Target, the sulfur carrier protein ThiS from Shewanella: MPQIDSHSQITLQLNGVEQIVRANLNLAELLILCDLPTQSVAIVVNDSVVPRSRWMHAVCQADDNITVFSAVAGG

Starting binder, a nanobody (VHH) numbered sequentially along its chain: EVQLVESGGGLVQAGGSLRLFCAASGFTFSSYYFAWLRQAPGKRREWVAYINKSGRALYADSVRDRFTISRDNAKNTVSLQMNSLKPEDTAIYFCAAASKPPLLLLTSDDVFDHWGQGTQVTVSS

Predicted structure:
Amino acid sequence: MPQIDSHSQITLQLNGVEQIVRANLNLAELLILCDLPTQSVAIVVNDSVVPRSRWMHAVCQADDNITVFSAVAGG
Amino acid sequence: EVQLVESGGGLVQAGGSLRLFCAASGFTFSSYYFAWLRQAPGKRREWVAYINKSGRALYADSVRDRFTISRDNAKNTVSLQMNSLKPEDTAIYFCAAASKPPLLLLTSDDVFDHWGQGTQVTVSS
Repeated sequence: MPQIDSHSQITLQLNGVEQIVRANLNLAELLILCDLPTQSVAIVVNDSVVPRSRWMHAVCQADDNITVFSAVAGG
Repeated sequence: EVQLVESGGGLVQAGGSLRLFCAASGFTFSSYYFAWLRQAPGKRREWVAYINKSGRALYADSVRDRFTISRDNAKNTVSLQMNSLKPEDTAIYFCAAASKPPLLLLTSDDVFDHWGQGTQVTVSS
């Protein structure tokens, strides 16, 4: 029995701030939705680095702790 | 004096194509995020496509690879190219604009500051 709306959005932490986003959003899409840079950044999810090659396949989960680091002074 | 004016809707055969346009005025176009949403008879309004200020796009699964959202900052227009249309795509299509990233895109109409009046798309089988 699919549930109404409880699977249409999730709550997660992004750079220490609680965000509510759609379910099934991957990390590449998260950067686009939030208008964050996709170059010169690294992403850590729950203390594990997620390589850029995996961003399209790494689906955000409820209560994920996501940190996006930008490179200082360039790439 | 903010306006979003949609055009390009109509009747089209299944398998066909249609291009919607949204002309924006009354605000700084390049500072806004845009989305297309649709509402089919008897259904909730649903997000279809989104484009951020940088021109990067997101799509609902139901339209991925068939629809393309684009923006033209010189002409203050947002467009939606719709290919391989299906009867299930029949809906009123709305253009919407937000001044902040619309993080609740799928679940709240409140994230959008401005709305067009909608344009009907009907796909016959």

The site on the target combines helix residues E29, I32, L33 and C34, loop residues D35 and T38, and strand residues Q9 and Q19 to R22. The binder's CDR2 lies against the helix and loop, CDR1 reaches the target's D35, and CDR3 spans the helix and strands. All structures and binding outcomes here come from evaluating computer models, and none is measured. Each round edits the template, the best design so far, and edits carry forward only if they improve on it.

Does P102F reduce the binder's affinity for the target?

Prediction: Yes, affinity seems to decrease. In CDR3, P102 only grazes the target's L33, so its value may lie in shaping the loop. The variant cannot be placed reliably, which leaves that idea unconfirmed.

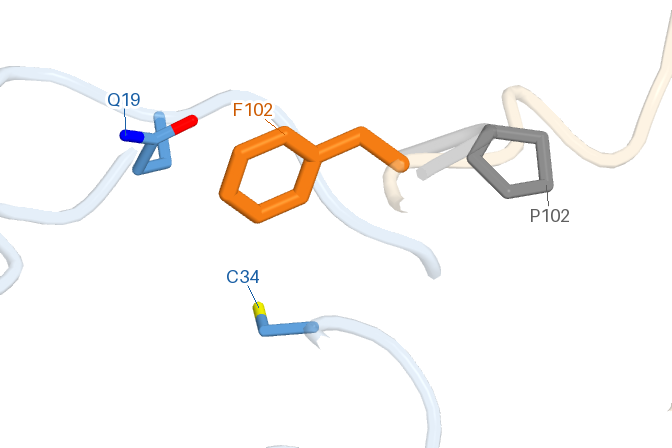
P102F laid onto the earlier pose near target Q19 and C34, with the old side chain gray, the new one orange and target residues blue. Here and below, any dashes link polar atoms that lie close in one sampled model; only those that persist from model to model count as bonds in the text.

Would L58K/L106Y make this a weaker binder?

Prediction: Yes, a far weaker one. L58 in CDR2 rests on the target's E29, I32 and L33, and L106 in CDR3 on its R22. Lysine may suit the largely greasy helix patch poorly, but no dependable pose emerges, and either edit could be responsible.

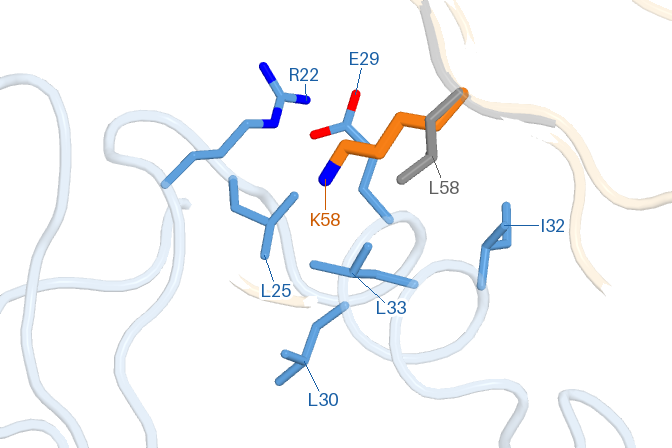
L58K laid onto the earlier pose, near target E29, I32 and L33.

What is the expected outcome of N52S/P101F relative to the template?

Prediction: Binding is likely impaired. In CDR2, serine keeps N52's hydrogen bond to the target's D35 but loses the one to its I32 backbone, perhaps for lack of reach. In CDR3, F101 gives up proline's contact with target C34. The binder's Y33 also loses its hydrogen bond to target D35, and new contacts elsewhere do not compensate.

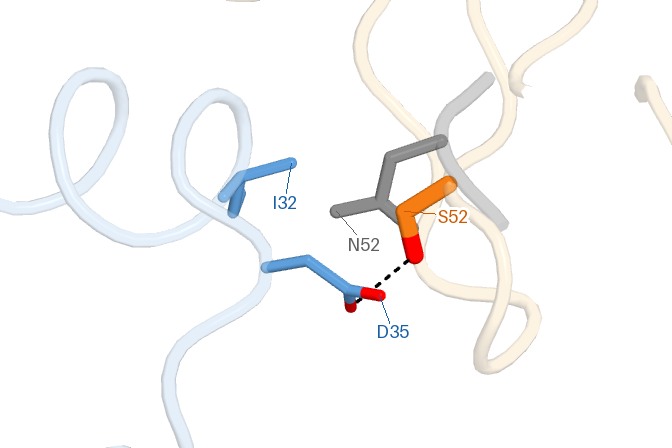
N52S with target I32 and D35.

Does Y50P/L58F strengthen binding?

Prediction: No, binding gets much weaker. Both original CDR2 residues cover the target's I32 and L33, and Y50 hydrogen-bonds to the latter's backbone. Proline cannot donate that bond and may distort the binder's strand, though the variant's pose is too uncertain to tell.

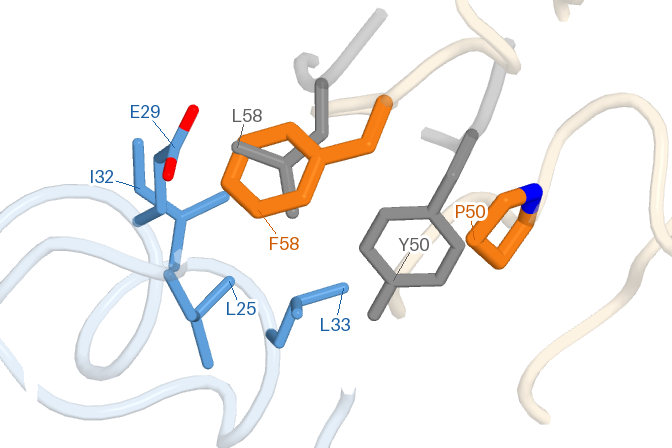
Y50P/L58F with target E29, I32 and L33.

Does N52V/L58P reduce affinity?

Prediction: Yes, affinity seems to fall sharply, and no credible complex forms. Valine lacks the amide with which N52 bonds to the target's I32 and D35, while proline probably cannot cover the helix as L58 does.

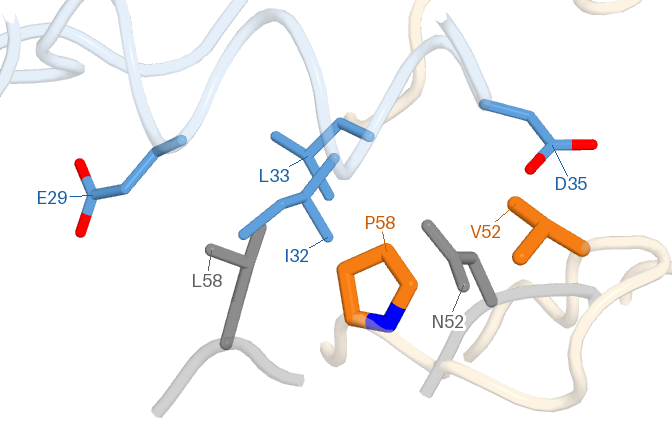
N52V/L58P with target E29, I32, L33 and D35.

Is the binder weaker with N52H/P101Y?

Prediction: Yes, much weaker. Rings replace compact residues that meet the target's I32, C34 and D35. Crowding at the helix end is plausible, but there is no trustworthy pose to show it.

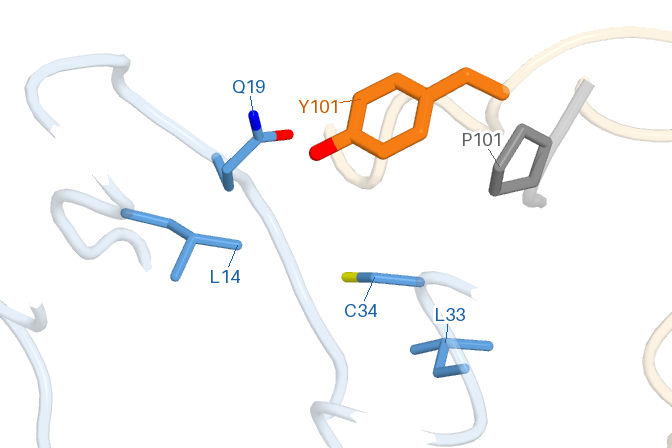
P101Y laid onto the earlier pose, near target Q19, L33 and C34.

How should Y33R/L105G compare with the template?

Prediction: Binding is likely improved, and this becomes the template. In CDR1, Y33's hydrogen bond to the target's D35 gives way to a salt bridge, pairing positive arginine with a negative carboxylate. In CDR3, L105 only brushes target L33, and G105 only brushes target R22. The pose shifts: binder K53 gains a backbone hydrogen bond to target D35 and binder P102 settles on target L33, while the binder's Y50 and N52 lose their bonds to target L33 and D35, respectively. Charge pairing, a freer loop or both may explain the gain.

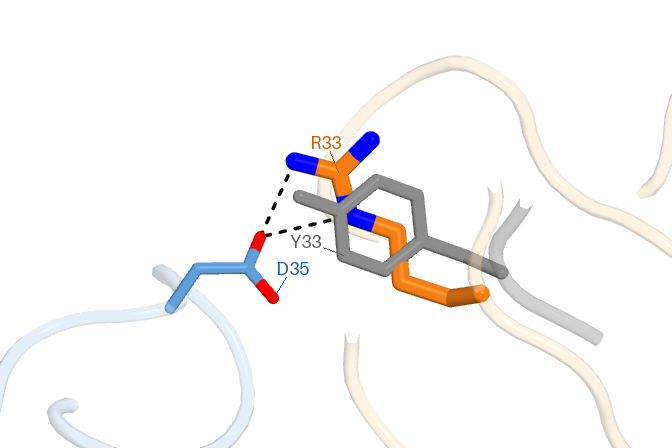
Y33R with target D35.

Does L104Y/G105L strengthen binding?

Prediction: No, binding gets weaker. In CDR3, L104 sits against the target's Q9, I20 and V21, which tyrosine only skims in a shifted pose. L105 gains contact with target L33, apparently too little to offset the looser fit on the strands.

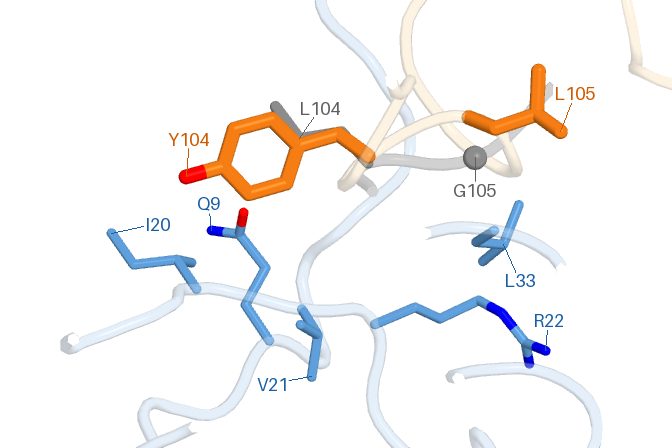
L104Y/G105L with target Q9, I20, V21 and L33.

Does L103F/G105A lower affinity?

Prediction: Yes, affinity seems to drop. L103 in CDR3 nestles among the target's Q19, V21, L33 and C34 and shares a backbone hydrogen bond with its R22. Phenylalanine reaches target L14 and L30 but loses L33 and that bond as the binder moves. A105 makes no lasting contact, though it could restrict the loop.

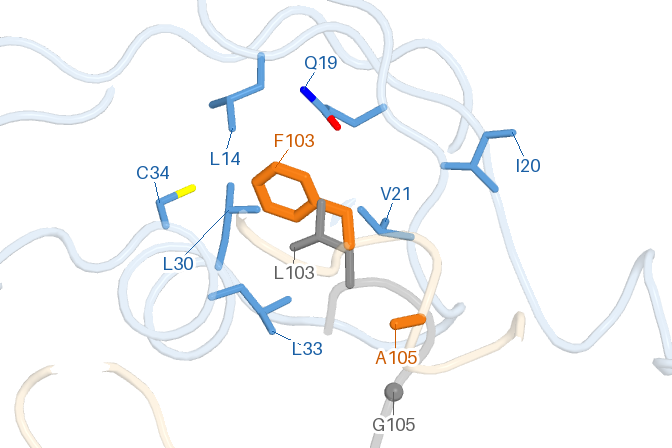
L103F/G105A with target L14, V21, L30, L33 and C34.

Would P102F/L104Y leave a weaker binder?

Prediction: Yes, far weaker. F102 keeps proline's contact with target L33 and adds a backbone hydrogen bond, but Y104 retains only a faint touch on target I20. The pose shifts, and binder L103 loses target V21 and its bond to target R22. The losses along the strands seem to outweigh the new bond.

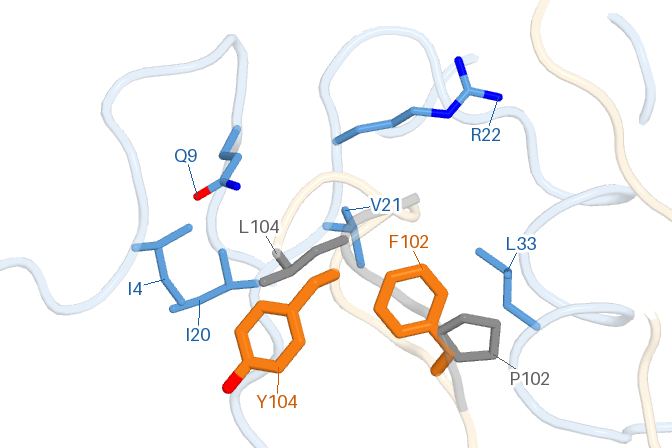
P102F/L104Y with target Q9, I20, V21, R22 and L33.

What should R33L/N52D do relative to the template?

Prediction: Binding is likely severely impaired, with no reliable pose. Leucine cannot form the salt bridge to target D35. Aspartate cannot donate N52's hydrogen bond to the target's I32 backbone, and its charge may repel that same D35.

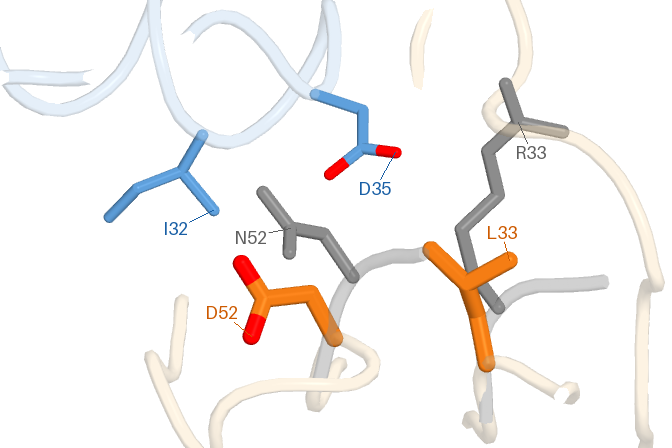
R33L/N52D with target I32 and D35.

Does R56Q strengthen binding?

Prediction: Yes, it strengthens binding and joins the template. In CDR2, glutamine preserves arginine's contact with the target's I32 and hydrogen bond to its T38, and now also packs against that threonine. A shorter, neutral side chain appears to fit this edge more snugly.

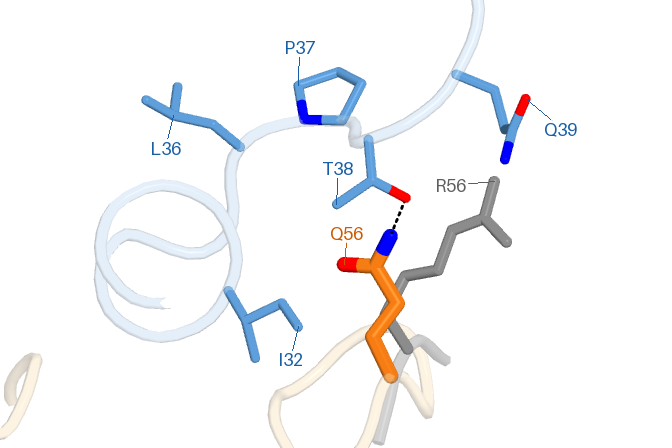
R56Q with target I32, L36, P37 and T38.

Does P101R/L103I reduce affinity?

Prediction: Yes, it seems to fall steeply. R101 presses on target C34, which proline only grazes in this template. I103 keeps most of leucine's contacts but loses target Q19, and binder K53 lets go of target D35. Arginine's bulk or isoleucine's branching could be disturbing the fit.

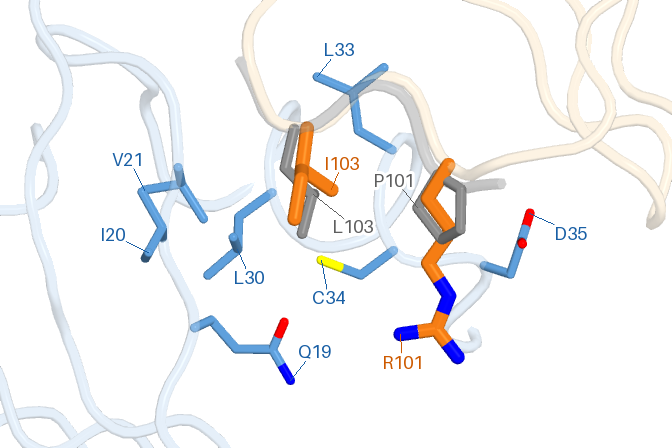
P101R/L103I with target Q19, V21, L33, C34 and D35.

Might N52H/L103Y make the binder weaker?

Prediction: Yes, much weaker. N52 holds the target's I32, and L103 fits between its helix and strand. Larger rings may overfill either spot, but the variant cannot be positioned with confidence.

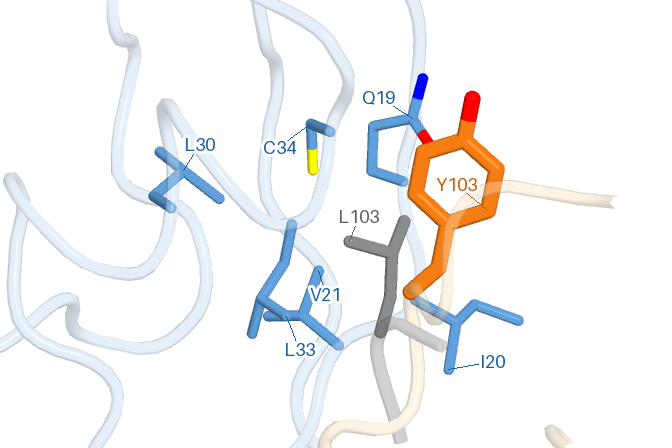
L103Y with target Q19, V21, L30, L33 and C34.

How is S31N expected to compare with the template?

Prediction: Binding is likely comparable, so the template stays. Neither serine nor asparagine at this CDR1 position makes a persistent target contact, which fits the lack of effect.

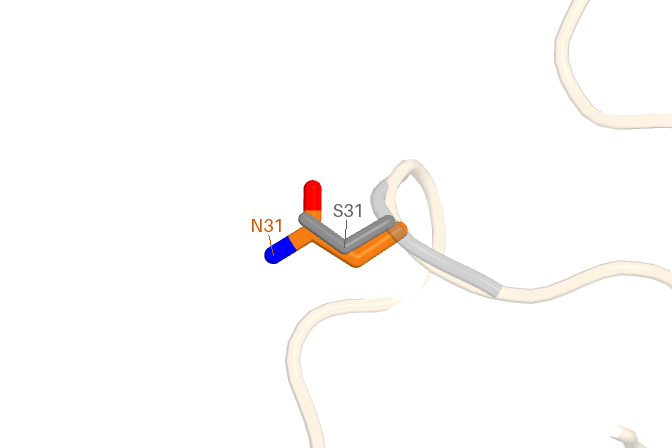
S31N, with no target residue close enough to draw.

Does A57T/F112Y strengthen binding?

Prediction: Yes, binding strengthens, and both edits carry forward. Position 57 in CDR2 only skims target I32 before and after, and position 112 in CDR3 never holds a stable contact, so direct contacts do not explain the gain. The effect may be indirect: the binder's P101 and L106 now rest on target C34 and L33, respectively, although binder Q56 loses its packing against target T38.

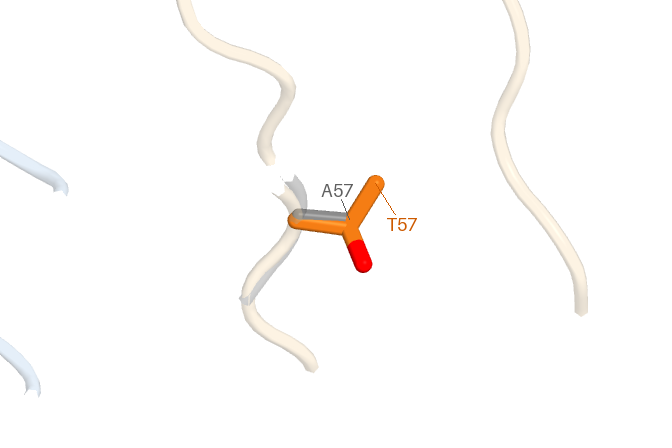
A57T, with no target residue close enough to draw.

Does L103Y alone reduce affinity?

Prediction: Yes, affinity seems to decrease greatly. Tyrosine keeps the target's V21 and C34 and the backbone bond to its R22, but trades target L33 for Q19 and L30. Reaching other residues does not ensure a good fit, and a bulky ring with a polar tip probably suits this mostly hydrophobic recess less well than leucine.

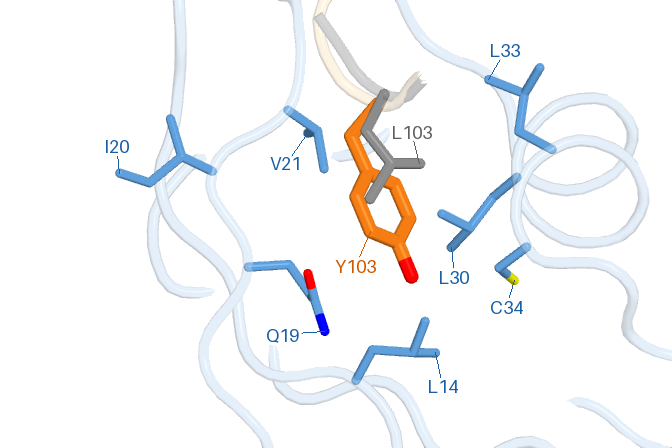
L103Y with target Q19, V21, L30, L33 and C34.

Would L103V/G105L give a weaker binder?

Prediction: Yes, far weaker. The shorter valine keeps only target L33, losing V21, C34 and the R22 backbone bond, while L105 swaps glycine's glancing contact with target R22 for one with Q9. As the pose shifts, the binder's N52 and L104 also lose packing. Valine may underfill the recess, though G105L could contribute.

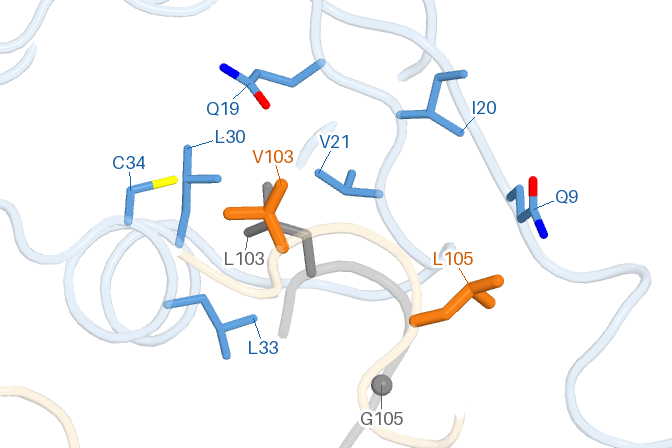
L103V/G105L with target Q9, V21, L33 and C34.

What outcome is expected for R33H/N52M?

Prediction: Binding is likely badly impaired, and the pose is unresolved. Histidine, mostly neutral, is a poor substitute in the salt bridge to target D35, and methionine's side chain cannot donate a hydrogen bond to the target's I32 backbone. Either loss could matter.

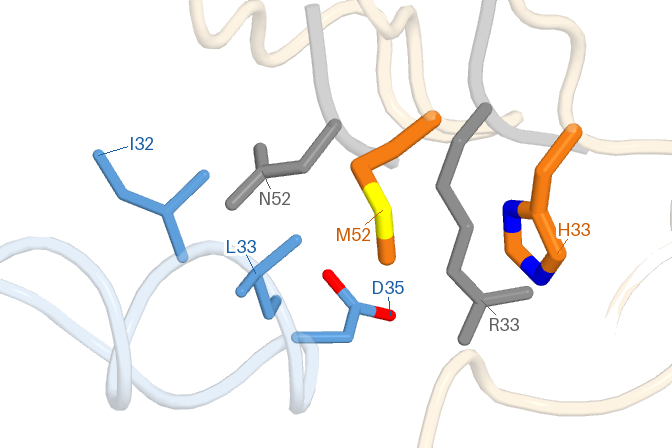
R33H/N52M with target I32, L33 and D35.

The best design carries Y33R/R56Q/A57T/L105G/F112Y and is predicted, with a confident interface, to bind far better than the start: EVQLVESGGGLVQAGGSLRLFCAASGFTFSSYRFAWLRQAPGKRREWVAYINKSGQTLYADSVRDRFTISRDNAKNTVSLQMNSLKPEDTAIYFCAAASKPPLLGLTSDDVYDHWGQGTQVTVSS

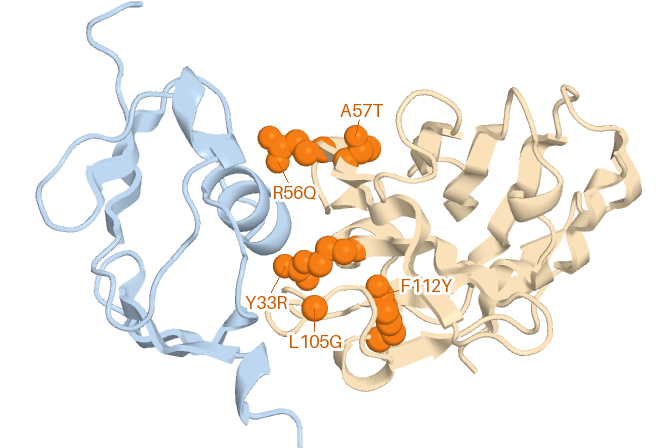
The final complex, with the target pale blue, the binder pale orange and side chains that differ from the start as orange spheres.

The predictions favor a binder with a close-fitting hydrophobic center and a matched polar edge. The binder's Y50, L58, P101, P102 and L106 cover the target helix, L103 bridges helix and strand, and L104 lies on the strands. At the edge, they favor positive R33 opposite target D35, the N52 amide at the target's I32 backbone, and neutral Q56 beside target T38, with the binder's K53 backbone also bonding to target D35.

Single edits support the binder's Q56 over arginine, P102 over phenylalanine and L103 over tyrosine. The other preferences, including G105, T57 and Y112, rest on paired edits and are less certain. With that caution, the predictions favor avoiding aromatic rings at binder positions 101 to 104, beta-branched residues at 103, proline at 50 or 58, and any replacement that removes the charge at 33 or the amide at 52.